A minibinder against an AraC-type arabinose-binding/dimerisation domain

The surface covered by the binder was broad and mostly hydrophobic. It belonged to a bacterial AraC-type arabinose-binding/dimerisation domain-containing protein, and it ran from a leucine-rich amino-terminal helix, across neighbouring loops, to a sheet bearing leucine and aromatic side chains. The binder was a helical miniprotein of 73 residues.

Target sequence: MLLTLLEKLGRKRIIYDRNGIEPYLVRYYLLFSDKLMEADNARSLPFNVMLHYICLSDPDDLHDHPWWYATLILKGGYWEITPEGKFWRGPGHFRIRSPHSLHRIEVSPDSQGSWSLFFRGPRIKNWGFIKQGKWLDHKTYLNQRKQGLLKVTNQ

Starting binder: MIIEIIKKLSPEQFVAIFLRVAKAKGYGPYIFKSGDEDDEEIIDEIFEELISSSDLSEEEIEELEDFLSSLFD

In silico complex, binder last:
Amino acid sequence: MLLTLLEKLGRKRIIYDRNGIEPYLVRYYLLFSDKLMEADNARSLPFNVMLHYICLSDPDDLHDHPWWYATLILKGGYWEITPEGKFWRGPGHFRIRSPHSLHRIEVSPDSQGSWSLFFRGPRIKNWGFIKQGKWLDHKTYLNQRKQGLLKVTNQ
Amino acid sequence: MIIEIIKKLSPEQFVAIFLRVAKAKGYGPYIFKSGDEDDEEIIDEIFEELISSSDLSEEEIEELEDFLSSLFD
């Protein structure tokens, strides 16, 4: 009903798994549309809010973010893996995080995924992953993953 | 309190309450595609139907709305 309307308004995005087969993250843009968020002029937007449905675990190393963000778990939940430990985040859990916070999300195979409200601020830095103790920007990291896959396949 | 209220809602019902608060905070024009008044009325009717279908009392709705409103501050 409401989510179907948001989809008709062009506010739904599905991010698929690495193979392009299964949904990994379903996102609904609640305040500002996806088009406004991707424009270079997004600096005039103080923040945005999305509804997230996380279907699959993050497949990559721990990552940070290009903005301050907050999460409010609505239904289900997930494990959040951080440098400090692995923590369960269930309904009602609310947390504001700096752009430098590192995490990876794992969903339980027994769960029906996790619904959350996601708040984010303006983009203020590049973001990336920690690989073997070193921070790599997301473009470099993903390119190395791609090159490694191609190299293994061609050998 | 807030945790127990959140647990009573579907994600759609929660988002309806959230969007009603966001509209009251002045974000209505950004929520609707072109600021079309007809779309706004349809969306408001969807909000009211989703909220009225919840098991929340008026006090619980107000408590949740106050919490959500504080997130815009």
């Amino acid at each position: 009903m409401l989510l179907t309307l948001l989809e008709k308004l062009g506010r739904k995005r599905i991010i698929y798994d690495r193979n392009g087969i299964e949904p990994y993250l379903v996102r609904y843009y609640l305040l500002f549309s996806d088009k406004l968020m991707e424009a270079d002029n997004a600096r005039s937007l103080p923040f945005n809010v999305m509804l997230h449905y996380i279907c699959l675990s993050d497949p990559d190393d721990l990552h940070d973010h290009p903005w301050w963000y907050a999460t409010l778990i609505l239904k289900g939940g997930y494990w959040e893996i951080t440098p400090e430990g692995k923590f369960w985040r269930g309904p009602g859990h609310f947390r504001i995080r700096s752009p430098h916070s590192l995490h990876r999300i794992e969903v339980s195979p027994d769960s029906q995924g996790s619904w959350s409200l996601f708040f984010r601020g303006p983009r203020i830095k590049n973001w990336g992953f920690i690989k073997q103790g070193k921070w790599l920007d997301h473009k470099t990291y993903l390119n190395q993953r791609k090159q490694g896959l191609l190299k293994v396949t061609n050998q | 309190m807030i945790i127990e209220i959140i647990k009573k809602l579907s994600p759609e019902q929660f988002v309806a309450i959230f969007l009603r608060v966001a509209k009251a905070k002045g974000y209505g024009p950004y929520i609707f595609k072109s600021g079309d008044e007809d779309d706004e009325e349809i969306i408001d009717e969807i909000f009211e139907e989703l909220i009225s279908s919840s098991d929340l009392s008026e006090e619980e709705i107000e408590e949740l709305e106050d919490f959500l409103s504080s997130l815009f501050d």

All structures and changes in binding were predicted by computation, and none was measured in the laboratory. Each step was compared with the parent sequence, the best design up to that point. Substitutions were always in the binder, and residues given by three-letter name are the target's unless marked as the binder's.

The first step changed phenylalanine 14 to isoleucine, phenylalanine 18 to isoleucine and leucine 19 to glutamate, all in helix 2. The rings had covered Leu30, Val49, Leu72, Leu74 and Leu117, and the leucine had met Leu30. After these substitutions, the binder was predicted to hold the target far more loosely than the parent sequence did. Position 14 lost Leu72, position 18 traded its partners for Phe119, and the glutamate only grazed Leu30 and Leu31. Smaller side chains and a charge probably suited this oily surface poorly.

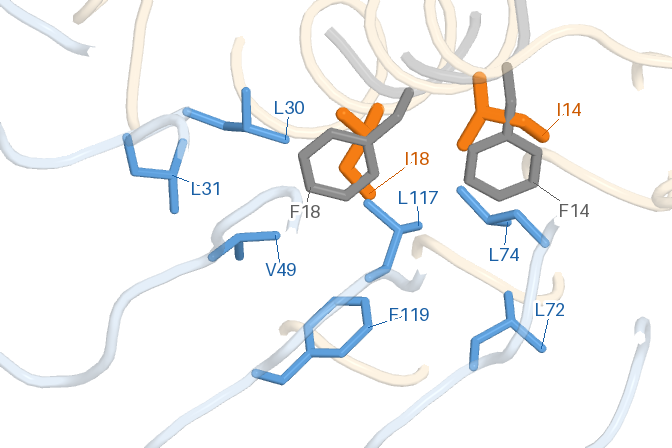
Phenylalanines 14 and 18 to isoleucine near Leu72, Leu74, Leu117 and Phe119, with old side chains gray, new ones orange and target residues blue. Here and below, any dashes link polar atoms that lie close in one sampled model; the text follows the consensus of the predictions, so the two can differ.

The second step changed isoleucine 6 to methionine, lysine 7 to alanine, phenylalanine 14 to methionine and tyrosine 30 to isoleucine. Positions 6 and 14 had shared Leu72 and Leu74, the lysine had touched Pro91, and the tyrosine Arg11 and Phe32. As long as these were included, the binder was expected to underperform the parent sequence. Position 30 kept its contacts, but each methionine lost a leucine partner and the alanine left Pro91, suggesting thinner coverage of the sheet.

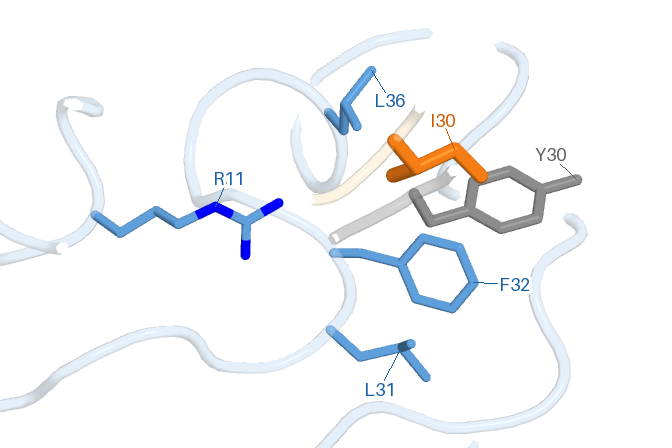
Tyrosine 30 to isoleucine, with Arg11, Leu31 and Phe32.

The third step changed valine 15 to glycine, isoleucine 31 to tyrosine and leucine 50 to tryptophan. The valine had sat among Leu2, Leu30 and Leu51, the isoleucine against Arg11 and Leu31, and the leucine against Leu2. If tested, this variant was expected to come out behind the parent sequence. The tryptophan added Met1, but positions 15 and 31 scarcely reached the target. Glycine probably left a hollow where valine had linked the target's helix and sheet.

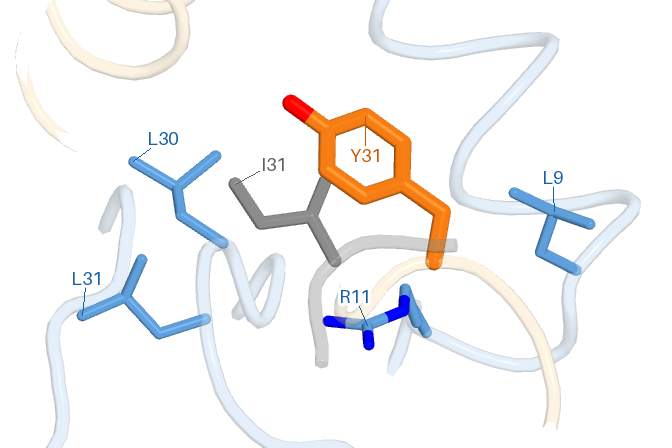
Isoleucine 31 to tyrosine, with Leu9, Arg11, Leu30 and Leu31.

The fourth step changed glutamate 12 to lysine, isoleucine 46 to aspartate and glutamate 63 to alanine. Glutamate 12 had hydrogen-bonded to the backbone of Met1, Leu2 and Leu3, the isoleucine had rested on Met1 and Leu2, and position 63 had no lasting contact. Predicted affinity showed a steep decline from the parent sequence. The hydrogen bonds vanished, and positions 12 and 46 both lost Leu2. A carboxylate can cap the free backbone amides at the start of a helix and lysine cannot, which may explain part of the loss.

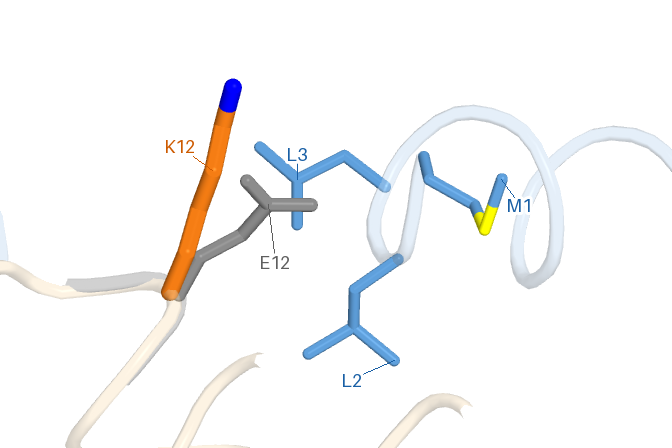
Glutamate 12 to lysine, with Met1, Leu2 and Leu3.

The fifth step changed lysine 7 to threonine, alanine 22 to glutamate, tyrosine 30 to arginine and phenylalanine 72 to histidine. The lysine had met Pro91, the alanine had skimmed Leu31, the tyrosine had engaged Arg11 and Phe32, and the phenylalanine Phe47. In this mutant, computed binding was diminished. The arginine found no partner, the histidine left Phe47, and the binder's Tyr27 lost its packing. Polar replacements seemed ill suited to these hydrophobic loop residues.

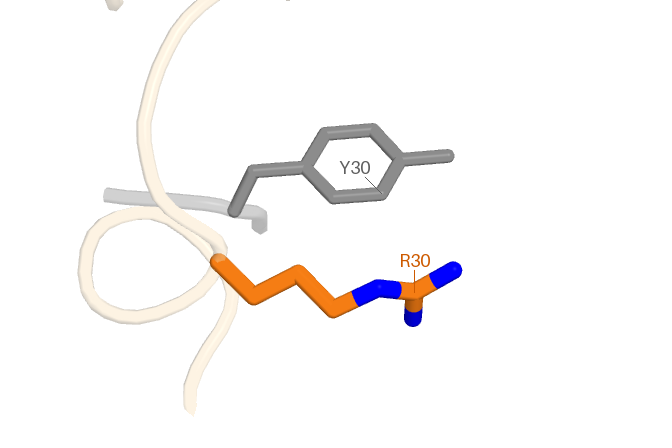
Tyrosine 30 to arginine, with the old binder laid onto the new pose.

The sixth step changed isoleucine 6 to leucine, glutamate 12 to leucine, leucine 19 to tryptophan and phenylalanine 47 to glutamate. The old residues had respectively touched Leu72 and Leu74, capped the target's helix, met Leu30 and leaned on Leu2. With these in place, the binder was predicted to underperform the parent sequence. The tryptophan reached Leu2, Leu6 and the Leu30 backbone, but the cap was gone, position 6 lost Leu74, and positions 47 and 50 lost Leu2. The losses apparently outweighed the gain.

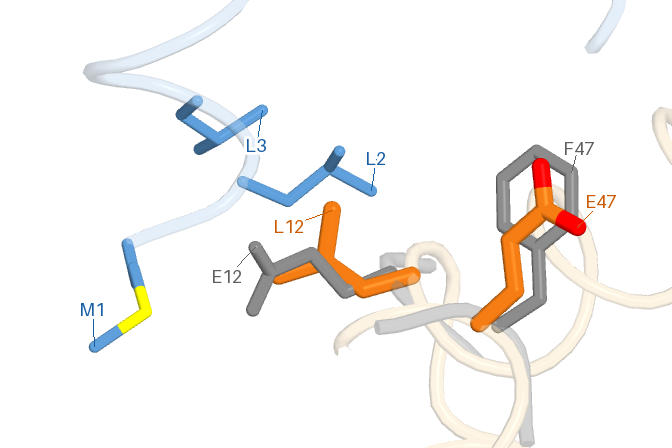
Glutamate 12 to leucine and phenylalanine 47 to glutamate, with Met1, Leu2 and Leu3.

The seventh step changed isoleucine 6 to tyrosine, tyrosine 30 to isoleucine and isoleucine 31 to tyrosine. Position 6 had lain on Leu72 and Leu74, while the other two, in helix 3, had bonded through their backbones to Arg11. Afterwards, the modelled binder held on much more loosely than the parent sequence. Tyrosine 6 exchanged Leu74 for Pro91 and Gly92, and position 30 lost its hydrogen bond. The binder's Lys7 left Pro91, perhaps crowded out by the new ring.

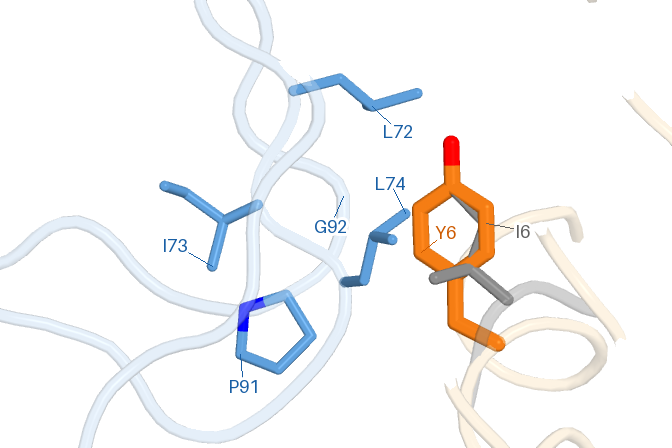
Isoleucine 6 to tyrosine, with Leu72, Leu74, Pro91 and Gly92.

The eighth step changed isoleucine 3 to leucine, phenylalanine 14 to histidine and alanine 16 to tyrosine. The isoleucine had touched Gly92, the phenylalanine Leu72, Leu74 and Leu117, and the alanine, faintly, Leu2. A binder carrying these was expected to bind less well than the parent sequence. The leucine kept Gly92 and the tyrosine settled against Leu2, but the histidine retained only Leu74. Its smaller, polar ring was probably a poor match for the leucine cluster.

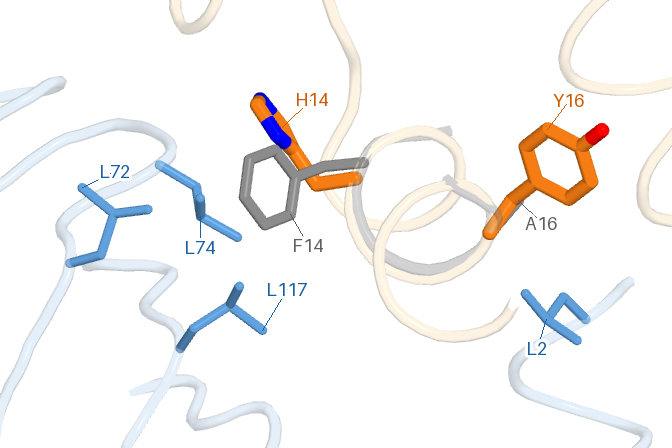
Phenylalanine 14 to histidine and alanine 16 to tyrosine, with Leu2, Leu72, Leu74 and Leu117.

The ninth step changed tyrosine 30 to tryptophan, phenylalanine 32 to glutamate and leucine 71 to phenylalanine. The tyrosine had engaged the target's Arg11 and Phe32, the phenylalanine had brushed Arg11, and the leucine, in helix 5, had met Phe94 and Phe119. The prediction placed this variant ahead of the parent sequence, and all three substitutions were carried forward. Neither tryptophan nor glutamate made a lasting contact, and the new phenylalanine kept only Phe119. The binder's Tyr27 moved from Leu31 and Phe47 to Arg43 and Leu45, and its Pro29 gained Leu9. These contacts did not clearly explain the improvement.

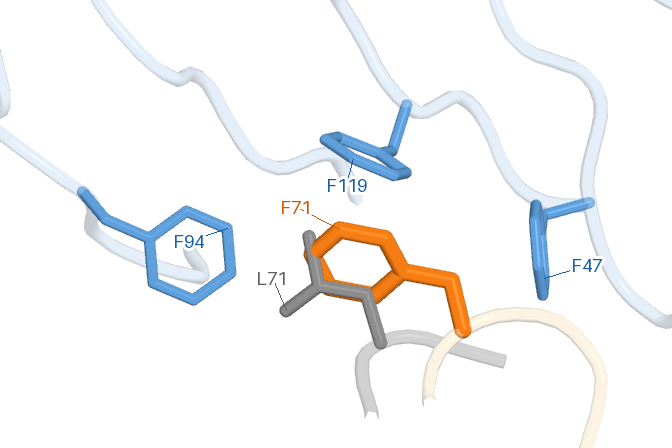
Leucine 71 to phenylalanine, with the target's Phe47, Phe94 and Phe119.

The tenth step changed tyrosine 27 to isoleucine, glycine 28 to isoleucine, isoleucine 46 to glutamine and phenylalanine 71 back to leucine. The loop tyrosine had covered Phe32, Arg43 and Leu45, with the glycine hardly engaged. Position 46 had touched Met1 and Leu2, and position 71 Phe119. Computed affinity fell far below that of the parent sequence. Although the leucine regained Phe94, positions 27, 28 and 46 made little or no contact, so weaker packing on the target's loops and helix was a plausible cause.

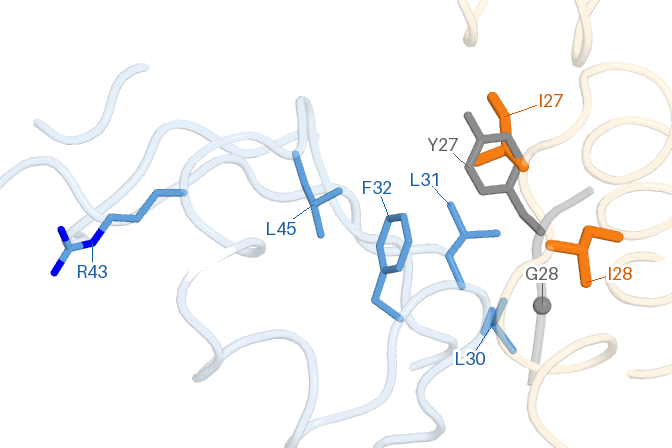
Tyrosine 27 and glycine 28 to isoleucine, with Leu31, Phe32, Arg43 and Leu45.

The eleventh step changed valine 15 to isoleucine, phenylalanine 18 to valine and tyrosine 27 to phenylalanine. The valine had met Leu2, Leu30 and Leu51, the phenylalanine Leu30, Leu31, Val49 and Leu117, and the tyrosine Phe32, Arg43 and Leu45. The mutant's predicted binding was greatly diminished. It could not be placed reliably on the target, so no new contacts could be read. Loss of the central ring at position 18 was one possible reason.

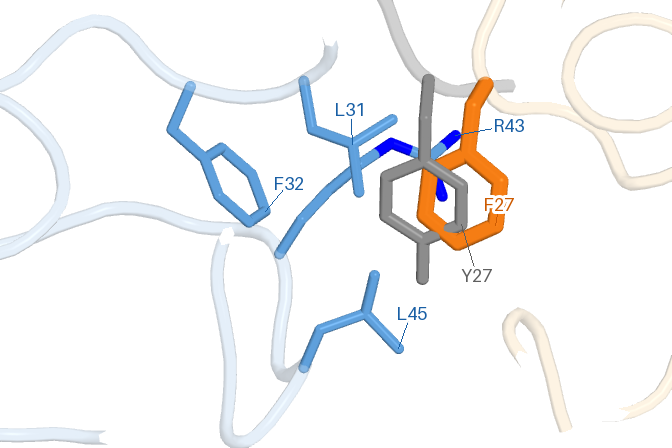
Tyrosine 27 to phenylalanine, laid onto the earlier design's pose beside Leu31, Phe32, Arg43 and Leu45.

The twelfth step changed isoleucine 6 to methionine, phenylalanine 14 to tyrosine and proline 29 to alanine. The first two had shared Leu72 and Leu74, and the proline had touched Leu9 and Arg11. With these in place, the modelled binder fell far short of the parent sequence. Methionine and tyrosine kept the old partners, but the alanine disengaged, and the binder's Ile3 and Lys7 lost Gly92 and Pro91. Those losses, or a hydroxyl among leucines, may have been responsible.

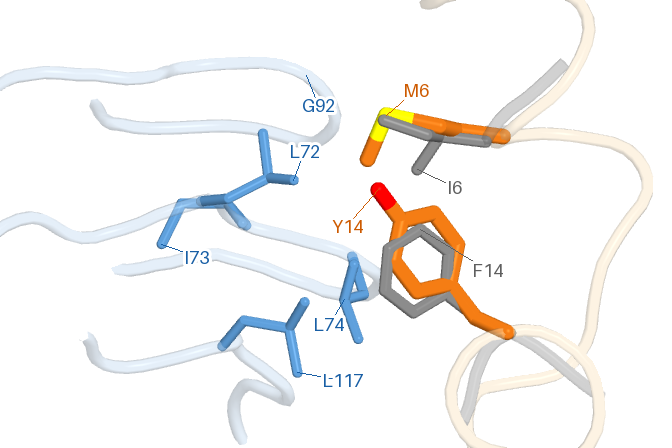
Isoleucine 6 to methionine and phenylalanine 14 to tyrosine, with Leu72, Leu74, Gly92 and Leu117.

The thirteenth step changed phenylalanine 14 to isoleucine, isoleucine 46 to leucine, phenylalanine 71 to glutamine and phenylalanine 72 to tyrosine. Position 14 had covered the sheet leucines, 46 Met1 and Leu2, 71 Phe119, and 72 Leu31 and Leu45. After these substitutions, the predicted grip was far looser than that of the parent sequence. The leucine added Leu5, but the binder shifted, position 14 kept only Leu74, and positions 3, 6, 71 and 72 lost their contacts. The phenylalanines had probably helped to seat the binder.

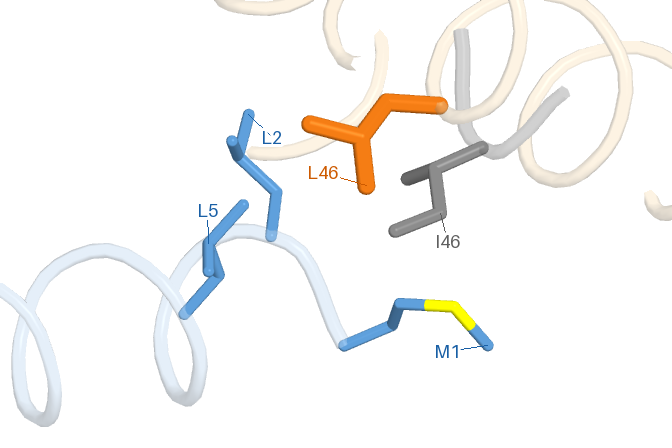
Isoleucine 46 to leucine, with Met1, Leu2 and Leu5.

The fourteenth step changed tyrosine 27 to glutamate, glycine 28 to leucine, isoleucine 43 to phenylalanine and phenylalanine 47 to valine. The tyrosine had lain against Phe32, Arg43 and Leu45, while the others had only skimmed the target, 43 at Leu5 and 47 at Leu2. With this set included, the binder was expected to outbind the parent sequence, and all four were carried forward. The glutamate hydrogen-bonded to Ser44, the new phenylalanine in helix 4 covered Leu2 and Leu5, and the binder's Trp30 settled against Leu6, Leu9 and Arg11. Positions 28 and 47 stayed marginal. Fuller coverage of the target's helix probably helped, though no single substitution could be credited.

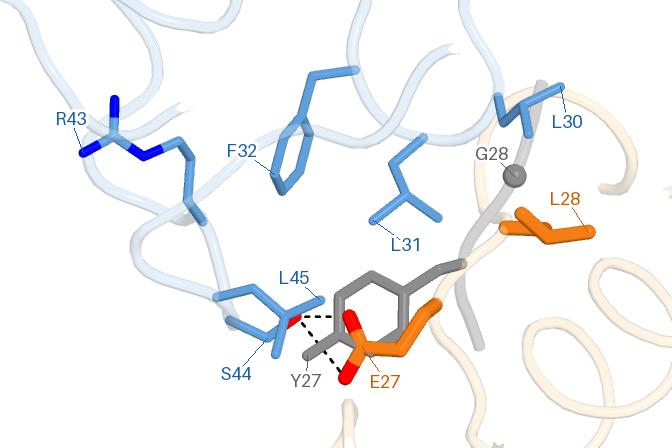
Tyrosine 27 to glutamate and glycine 28 to leucine, with Leu30, Leu31, Ser44 and Leu45.

The fifteenth step changed isoleucine 6 to tryptophan, proline 11 to arginine, leucine 28 to tyrosine and phenylalanine 71 to valine. Position 6 had met Leu72 and Leu74, 11 Lys75 and Trp115, and 71 Phe94 and Phe119, while 28 had grazed Leu30 and Leu31. If tested, the variant was expected to finish far behind the parent sequence. The tryptophan gained packing and hydrogen bonds, but the arginine lost Lys75, the valine lost Phe94, and the binder's Glu27 left Ser44 and Leu45. Added bulk may have disturbed the fit elsewhere.

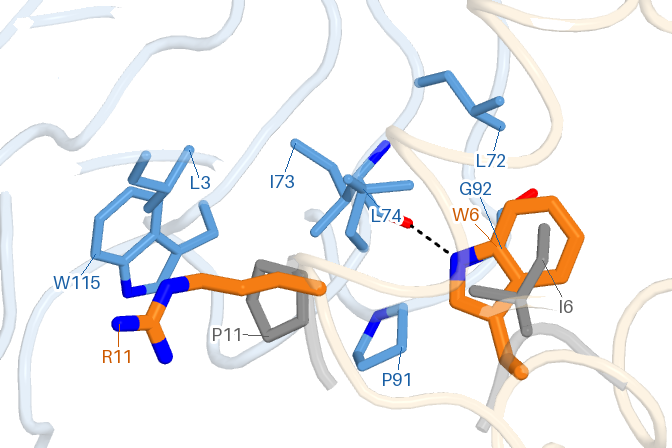
Isoleucine 6 to tryptophan and proline 11 to arginine, with Leu72, Ile73, Leu74 and Trp115.

The sixteenth step changed alanine 16 to lysine, glutamate 27 to phenylalanine and isoleucine 46 to aspartate. The alanine had brushed Leu2, the glutamate had bonded to Ser44, and the isoleucine had covered Met1, Leu2 and Leu5. Predicted affinity declined sharply from the parent sequence. The lysine reached Leu2, but the phenylalanine met Ser44 without a hydrogen bond, and the aspartate only grazed Met1. The binder's Phe43 and Leu50 also lost packing, suggesting that a charge there loosened helix 4 from the target.

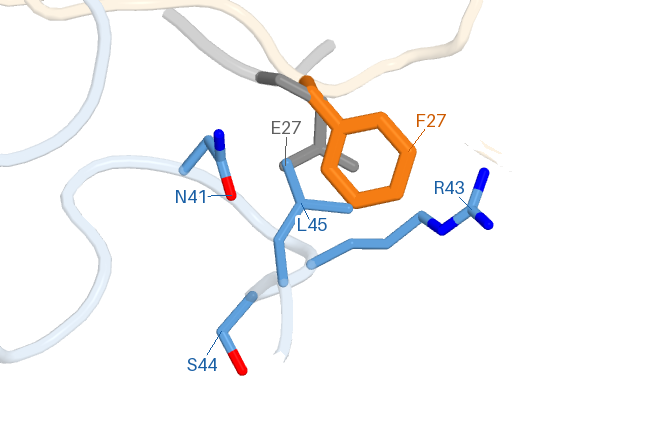
Glutamate 27 to phenylalanine, with Arg43, Ser44 and Leu45.

The seventeenth step changed leucine 19 to histidine, phenylalanine 43 to leucine and phenylalanine 67 to tyrosine. Position 19 had touched Leu2, 43 both Leu2 and Leu5, and 67, lightly, Leu72. Modelled binding was much diminished in this mutant. The tyrosine stayed peripheral, positions 19 and 43 lost Leu2, and a salt bridge between the binder's Asp39 and the target's Lys8 disappeared. Uncovering Leu2 was a likely contributor.

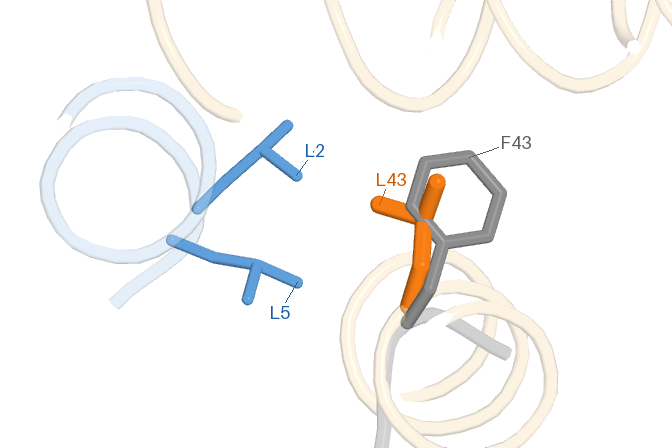
Phenylalanine 43 to leucine, with Leu2 and Leu5.

The eighteenth step changed isoleucine 31 to histidine, phenylalanine 67 to leucine and phenylalanine 71 to tyrosine. The first two had skimmed Leu9 and Leu72 respectively, and the third had rested on Phe94 and Phe119. With these in place, the binder was computed to underperform the parent sequence. Histidine and leucine made no lasting contact, and the tyrosine traded Phe94 for Val49, perhaps to accommodate its hydroxyl.

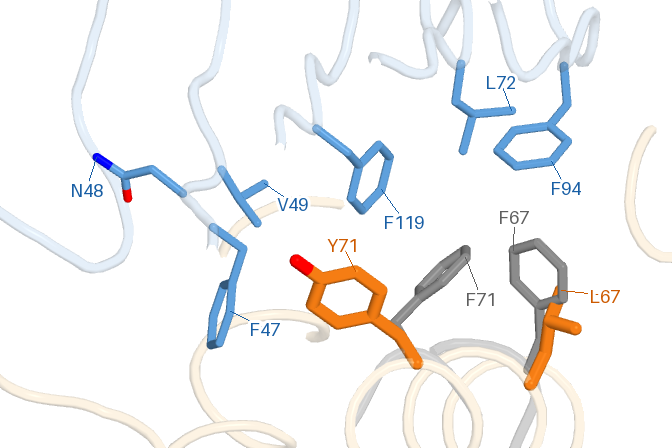
Phenylalanine 71 to tyrosine and phenylalanine 67 to leucine, with Val49, Leu72, Phe94 and Phe119.

The best design was that of the fourteenth step, which had a confidently modelled interface and was predicted to bind better than the start. It combined the binder's Trp30, Glu32 and Phe71, from the ninth step, with its new Glu27, Leu28, Phe43 and Val47.

Final binder: MIIEIIKKLSPEQFVAIFLRVAKAKGELPWIEKSGDEDDEEIFDEIVEELISSSDLSEEEIEELEDFLSSFFD

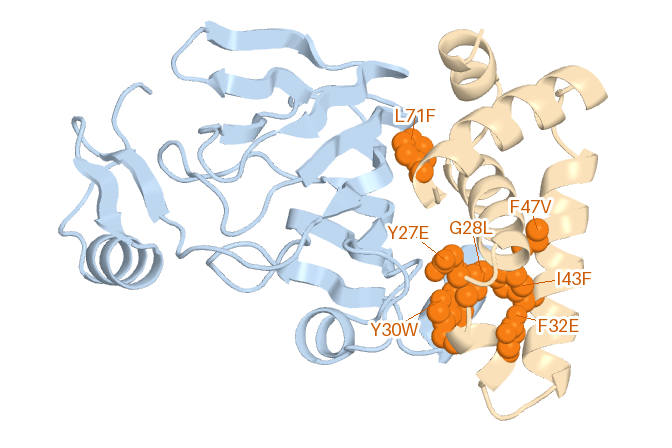
The final complex, with the target pale blue, the binder pale orange and side chains that differ from the start as orange spheres.

Because substitutions always came in groups, preferences at single positions remained inferences. The predictions favored a hydrophobic centre made of the binder's Phe14, Val15 and Phe18, flanked on the target's sheet by its Ile6 and Phe71. Around the target's amino-terminal helix, they favored the binder's Glu12 as a cap and its Leu19, Trp30, Phe43, Ile46 and Leu50 as a nonpolar cover. Other charges suited the rim, where the binder's Glu27 and Asp39 met the target's Ser44 and Lys8. The predictions disfavored designs with smaller or more polar side chains at positions 14, 18 and 71, polar ones at 19 and 46, large rings at 6, or no carboxylate at 12.